Student: Which surface does this minibinder cover on its target, a bacterial CoA-binding domain-containing protein?

The target sequence is: MDDEQIRQILQQYRYVAIVGLSPKEDRPSFQVAQFLKDHGYHIVPVHPQAQTILGEKVYPRLEDIPFAIDIVDVFRRPEDTPAVAESAVRIGAKVLWLQLGIQNEIARSIAETGGLQVIEDRCMKIEYRRLLG

The starting binder is: MKKEIEEFQAFIKGVRRTFLKPVAAAEKAGDKKLAKKLNDTYKDVLFDLVKPLTKLLQAEAAQ

Predicted complex (target, then binder):
Amino acid sequence: MDDEQIRQILQQYRYVAIVGLSPKEDRPSFQVAQFLKDHGYHIVPVHPQAQTILGEKVYPRLEDIPFAIDIVDVFRRPEDTPAVAESAVRIGAKVLWLQLGIQNEIARSIAETGGLQVIEDRCMKIEYRRLLG
Amino acid sequence: MKKEIEEFQAFIKGVRRTFLKPVAAAEKAGDKKLAKKLNDTYKDVLFDLVKPLTKLLQAEAAQ
């Protein structure tokens, strides 16, 4: 995926489900989520424990979110990402975004077959600053 | 990835295209109830197809 495609994704979409969002402020997932919230994105935390993160309601599963999601942004182990890709397809998301150090050919194949664009091994915060900032 | 898995992926993509046309038509017509019903049905069908694809891909990778 080239820079123009990534720029268009970041400009076009606003609803970002963040799978594996840590409530700990020093974690990359929290820092990226805070950045996205500060830059006009509607972040939707997804974590198996019910709680509030960054002032947003936490949903246990992607399927529990009662509104449309554009980007599924993933901070999970690579081996966990095929299941996340299935859920992203089920909810009709547009993009599967696997964060830094996270890539999985099976997850990519599932998501692309389901009609999603796939980004792997990239940080949404870094790409936003590089391409829009 | 085996040829048979690739053919199944192509089949799923074809099913997707078949559903997207009437969903788009209902949305353009402003028929929100029909668009939601078609879109929900489409998502269920698509999920039912990708689940066995996932298992096939995982089995292929384990060989």

Tutor: Its two helices cover a mostly helical patch, including target E86, V89, R90, I91, I106, I110, T113 and G114, plus G115 in a loop. Every structure here, and every gain, loss or tie, is computed rather than measured.

Student: In the binder's first helix, Q9 hydrogen-bonds to target T113, and R16 rests against target G115. What does Q9→N + R16→S do?

Tutor: Computed binding goes down sharply, and no reliable complex emerges. Both shorter side chains may fall short of the target, though their effects can't be separated.

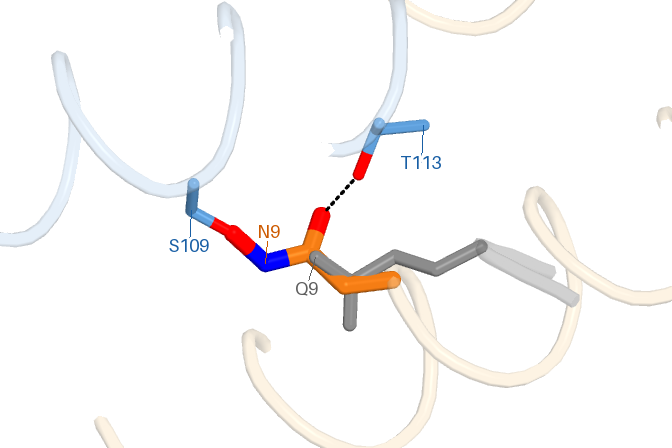
Q9→N near target S109 and T113, with the old side chain gray, the new one orange and target residues blue. The close-ups each come from a single predicted structure, whose polar contacts are dashed; the description keeps to bonds found in a majority of the models.

Student: Binder K13 touches target T113, while L38, in the second helix, has no lasting contact. What about K13→R + L38→V?

Tutor: Computed binding is essentially unchanged, so the starting design remains the incumbent, our best so far. R13 only grazes target T113, and binder Q58 loses target I106.

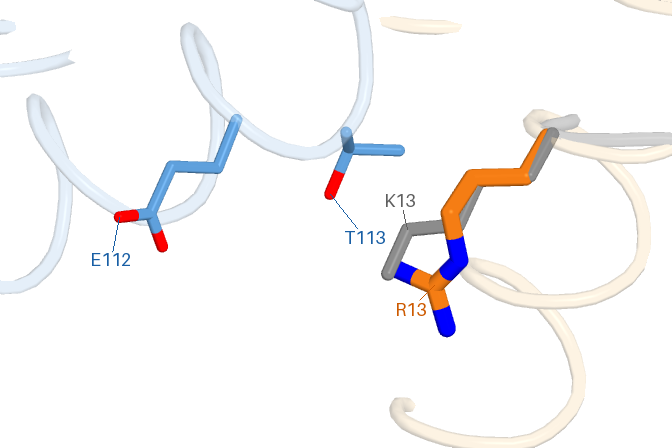
K13→R beside target E112 and T113.

Student: And K13→N + F47→V, which also replaces a second-helix ring lying against target E86 and R90?

Tutor: This mutant is predicted to destabilize the complex greatly. Its placement is uncertain, leaving no contacts to show which substitution is responsible.

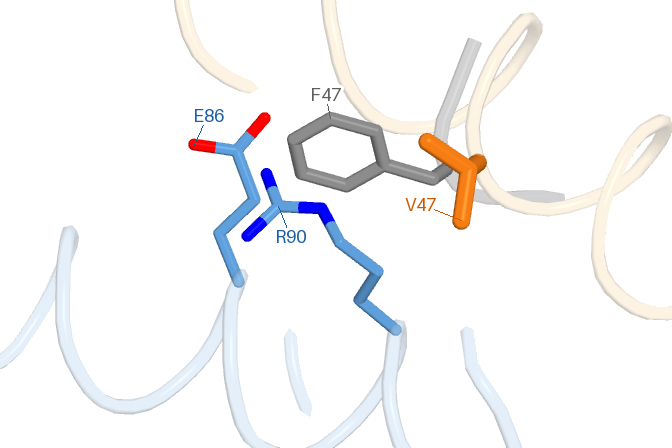
F47→V with target E86 and R90.

Student: R16→Q + L53→H changes the arginine by target G115 and a second-helix leucine against target T113. What happens?

Tutor: Computed binding drops steeply, with no dependable arrangement. Losing arginine's reach or putting a polar ring in leucine's place could each hurt.

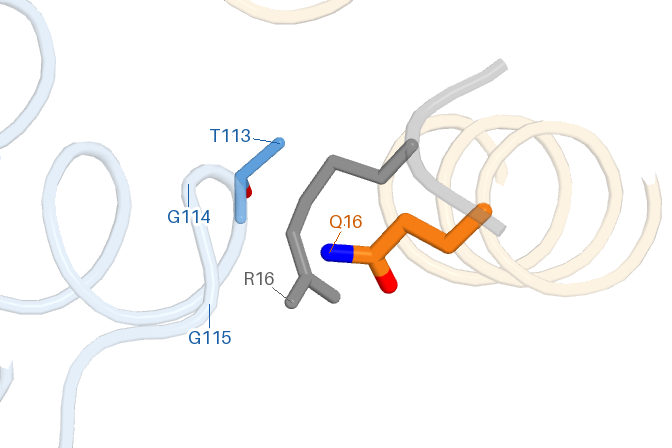
R16→Q near target T113, G114 and G115.

Student: Late in the second helix, Q58 leans on target I106. How does Q58→V fare?

Tutor: Computed binding goes down. Valine scarcely reaches that isoleucine, and binder V50 loses target V89. Length may matter more here than hydrophobicity.

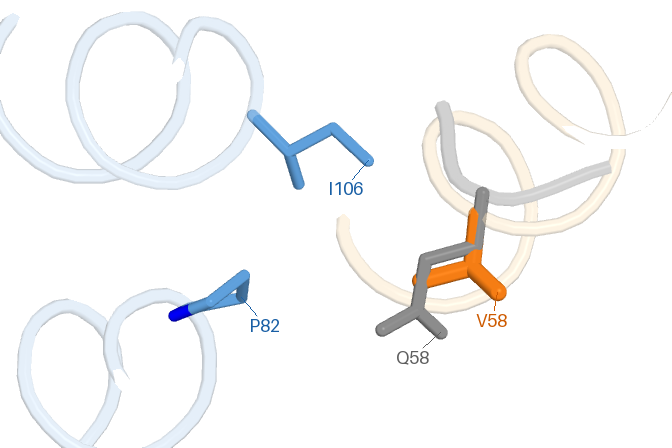
Q58→V with target P82 and I106.

Student: What about K13→R alone, at the lysine touching target T113?

Tutor: It is predicted to stabilize the complex and becomes the incumbent. R13 only brushes the threonine, so contacts don't explain the gain. The earlier tie suggests that L38→V offsets it, perhaps because valine suits helices less well.

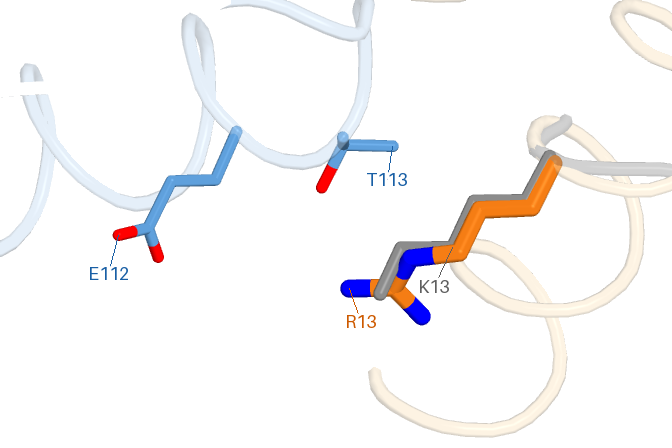
K13→R near target E112 and T113.

Student: Binder L57 sits against target I106. What comes of L57→F?

Tutor: A large fall in computed binding, without a trustworthy complex. The rigid ring may be too bulky for this spot.

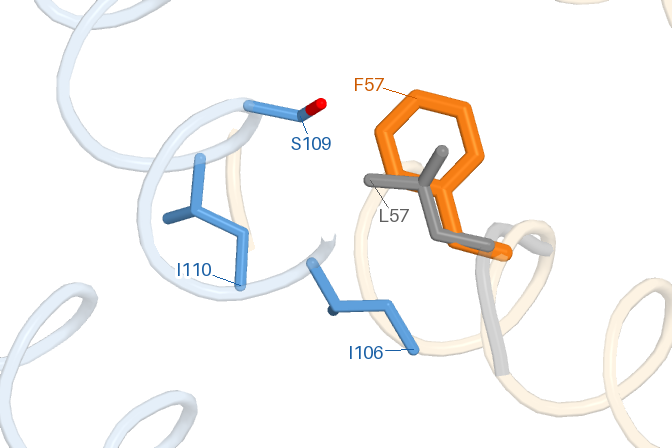
L57→F laid onto the earlier design's pose, with target I106, S109 and I110.

Student: Midway along the second helix, L46 contacts target V89 and G114. And L46→A?

Tutor: That is predicted to destabilize the complex. Alanine hardly meets target V89, and binder R16 loses its packing against target G114, although binder V50 gains target I110. A methyl group probably leaves too much space unfilled.

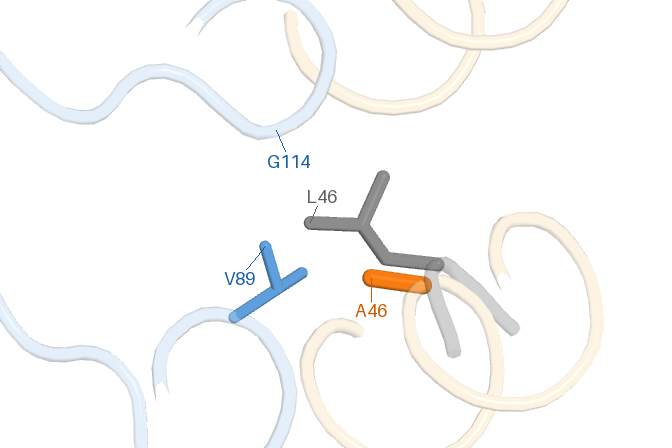
L46→A with target V89 and G114.

Student: Suppose that leucine changes along with the ring against target E86 and R90, in L46→M + F47→G?

Tutor: Computed binding goes up, and both join R13 in the incumbent. M46 lies against target G114, and G47's backbone hydrogen-bonds to target R90. Binder Q9 gains a hydrogen bond to target S109 and binder V50 meets target E86, while binder R16 loses its hold on target G114. Removing the ring may let the helix settle differently, but neither substitution is tested alone.

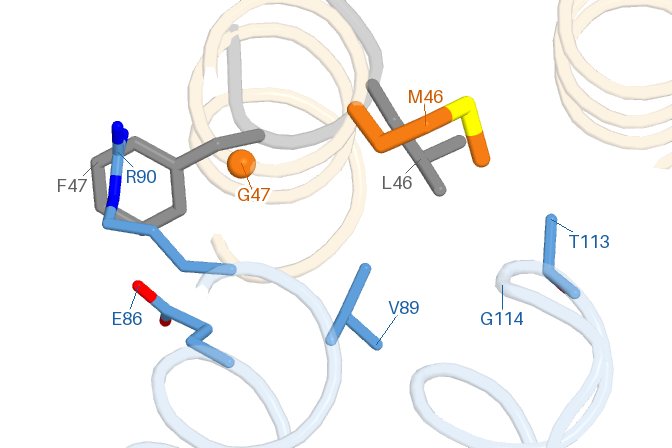
L46→M + F47→G among target E86, V89, R90, T113 and G114.

Student: Binder K43 lies along target I91 and G92, and binder A61 skims target I106. What does K43→E + A61→V give?

Tutor: Strong predicted destabilization. V61 now contacts target I106, but E43 keeps only target G92. The lost contact or reversed charge may outweigh the added one, though valine could also contribute to the decline.

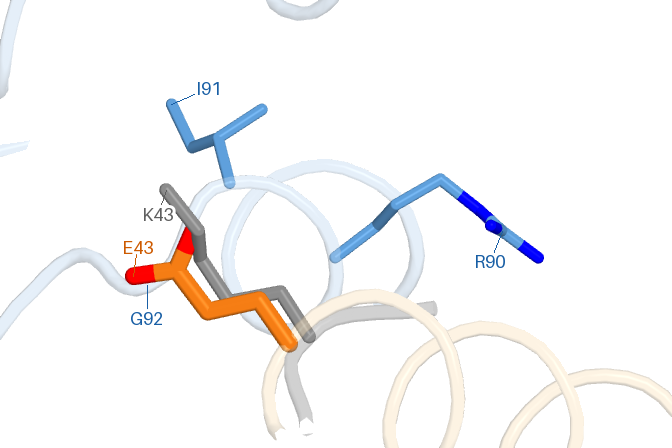
K43→E near target R90, I91 and G92.

Student: Neither P22 in the first helix nor N39 in the second steadily contacts the target. What about P22→A + N39→D?

Tutor: Computed binding rises, making this mutant the incumbent. Both positions stay off the interface, while binder R16 regains a hydrogen bond to target G114's backbone and binder Q58 loses target I106. Replacing proline may steady the helix, but the aspartate could matter too.

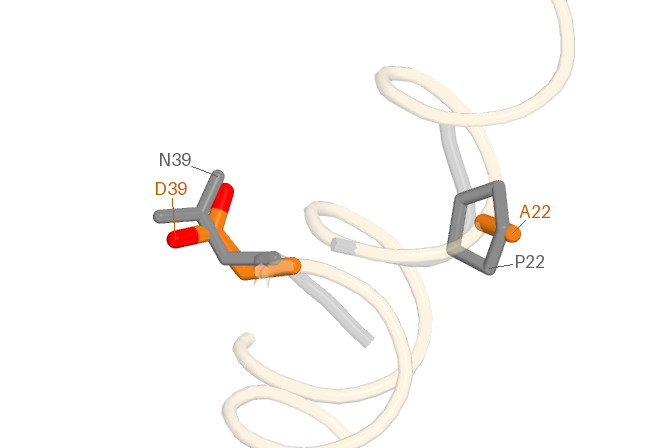
P22→A + N39→D, with no target residue close enough to draw.

Student: Binder V50 now nestles among target E86, V89 and I110. How does V50→R do?

Tutor: It is predicted to destabilize the complex severely, leaving no credible docking. A long, charged side chain probably fits poorly in this largely hydrophobic space, despite the nearby glutamate.

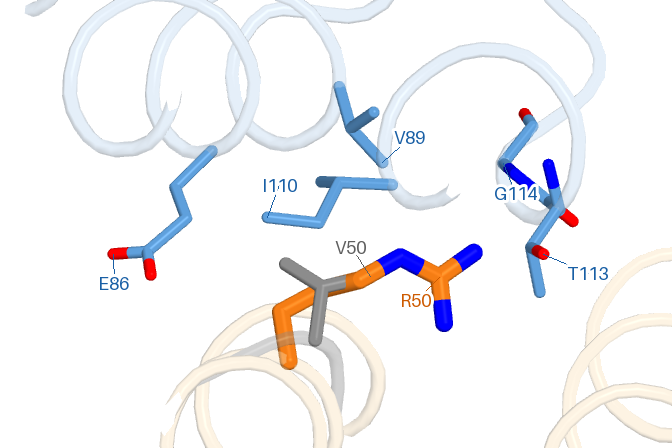
V50→R amid target E86, V89, I110, T113 and G114.

Student: Binder Y42 just grazes target G114, and binder L57 still meets target I106. What of Y42→L + L57→N?

Tutor: Computed binding goes far down. L42 has no lasting contact, while N57 still touches target I106. A polar amide is plausibly a poor partner for isoleucine, though losing the tyrosine may also cost something.

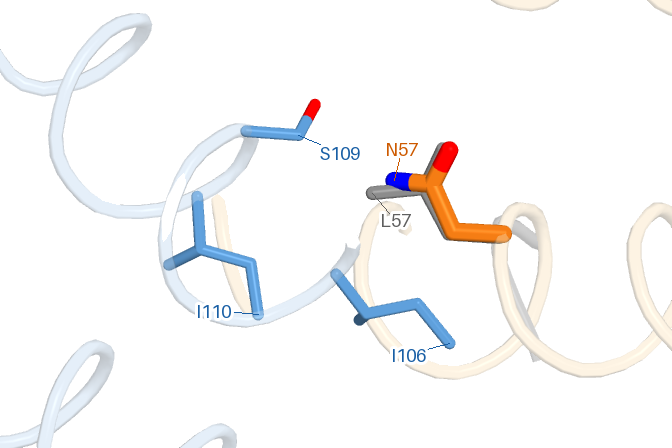
L57→N with target I106, S109 and I110.

Student: Binder R16 bonds to target G114 and touches target G115, while binder M46 also meets target G114. And R16→L + M46→Y?

Tutor: Computed binding plunges, and the binder has no convincing placement. Leucine's side chain cannot make that hydrogen bond, and tyrosine may crowd the surface; either could be responsible.

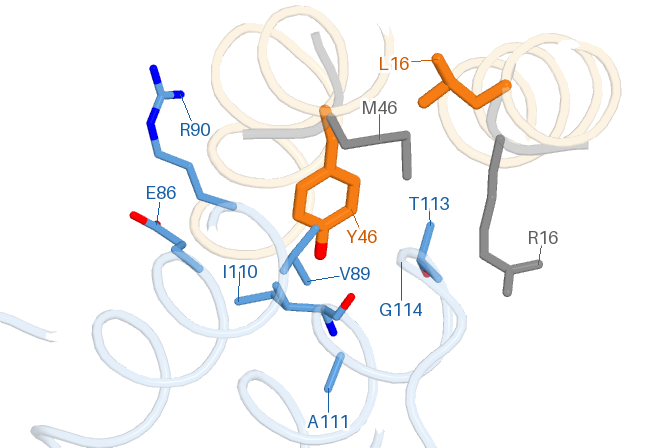
R16→L + M46→Y laid onto the earlier design's pose, near target V89, T113 and G114.

Student: What does K43→L do to the binder's contact with target I91 and G92?

Tutor: Computed binding holds about level, and the incumbent stays. Leucine touches both residues, suggesting that lysine's hydrocarbon stretch matters more than its charge.

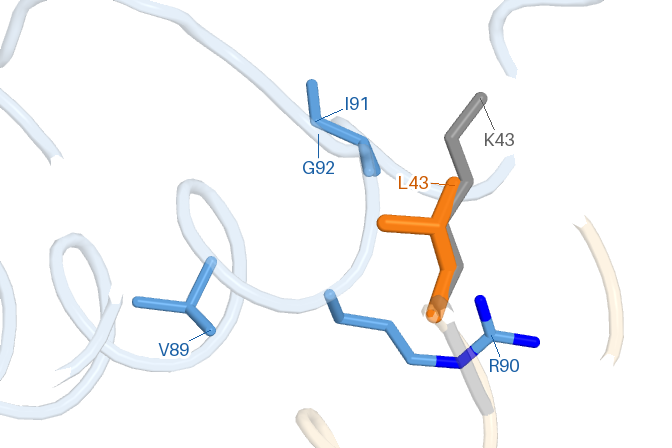
K43→L with target V89, R90, I91 and G92.

Student: And K43→V + V50→K, changing that lysine and the valine among target E86, V89 and I110?

Tutor: The pair is predicted to destabilize the complex heavily, with no reliable structure. The result echoes V50→R, so K50 is a likely culprit, although V43 is untested alone.

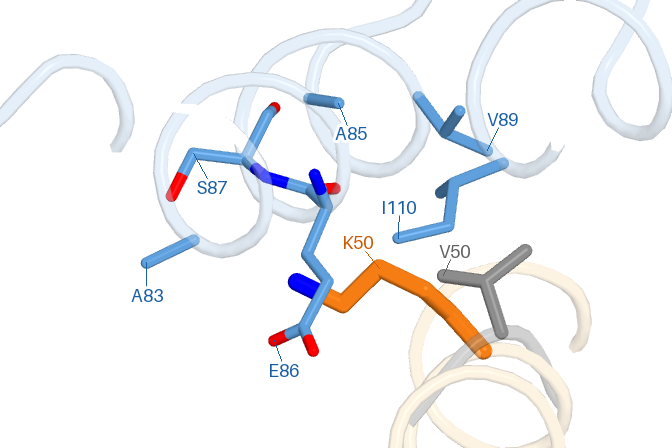
V50→K laid onto the earlier design's pose, near target E86, V89 and I110.

Student: What about K43→Q, again beside target I91 and G92?

Tutor: Computed binding goes down. Glutamine makes only glancing contact with target R90, I91 and G92, probably because it offers less nonpolar surface than lysine or leucine.

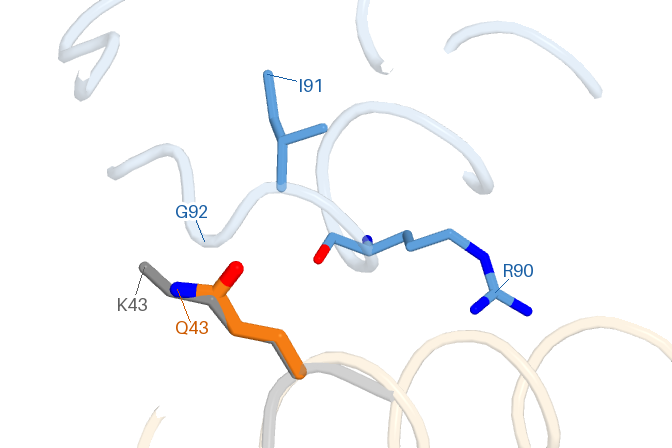
K43→Q beside target R90, I91 and G92.

Student: Which design comes out best overall?

Tutor: The one carrying K13→R + P22→A + N39→D + L46→M + F47→G, with computed binding far above the start and a confidently predicted interface.

Its sequence is: MKKEIEEFQAFIRGVRRTFLKAVAAAEKAGDKKLAKKLDDTYKDVMGDLVKPLTKLLQAEAAQ

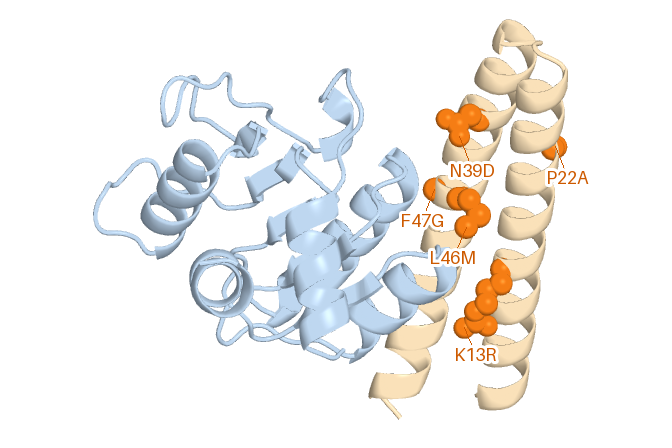
The whole final complex, with the target pale blue, the binder pale orange and side chains that differ from the start as orange spheres.

Student: So what does this target want from a binder?

Tutor: The predictions favor a second helix with well-fitted nonpolar side chains: compact V50 among target E86, V89 and I110, L57 against target I106, L53 against target T113, and M46 over target G114. At binder position 43, lysine or leucine covers target I91 and G92.

Polar contacts border these. Binder Q9 hydrogen-bonds to target S109 and T113, with binder I12 also against that threonine. Binder R16 bonds to target G114's backbone, binder T54 bonds to target E86, and binder D44 and D48 form salt bridges with target R90, although no single substitution tests these contacts.

The predictions also favor R13, M46 paired with G47, and A22 paired with D39 away from the interface. They argue against long, positively charged side chains at 50, phenylalanine at 57, alanine at 46, valine at 58 and glutamine at 43. Less certainly, since the evidence comes from pairs, they discourage replacing R16, introducing glutamate at 43 or making 57 polar.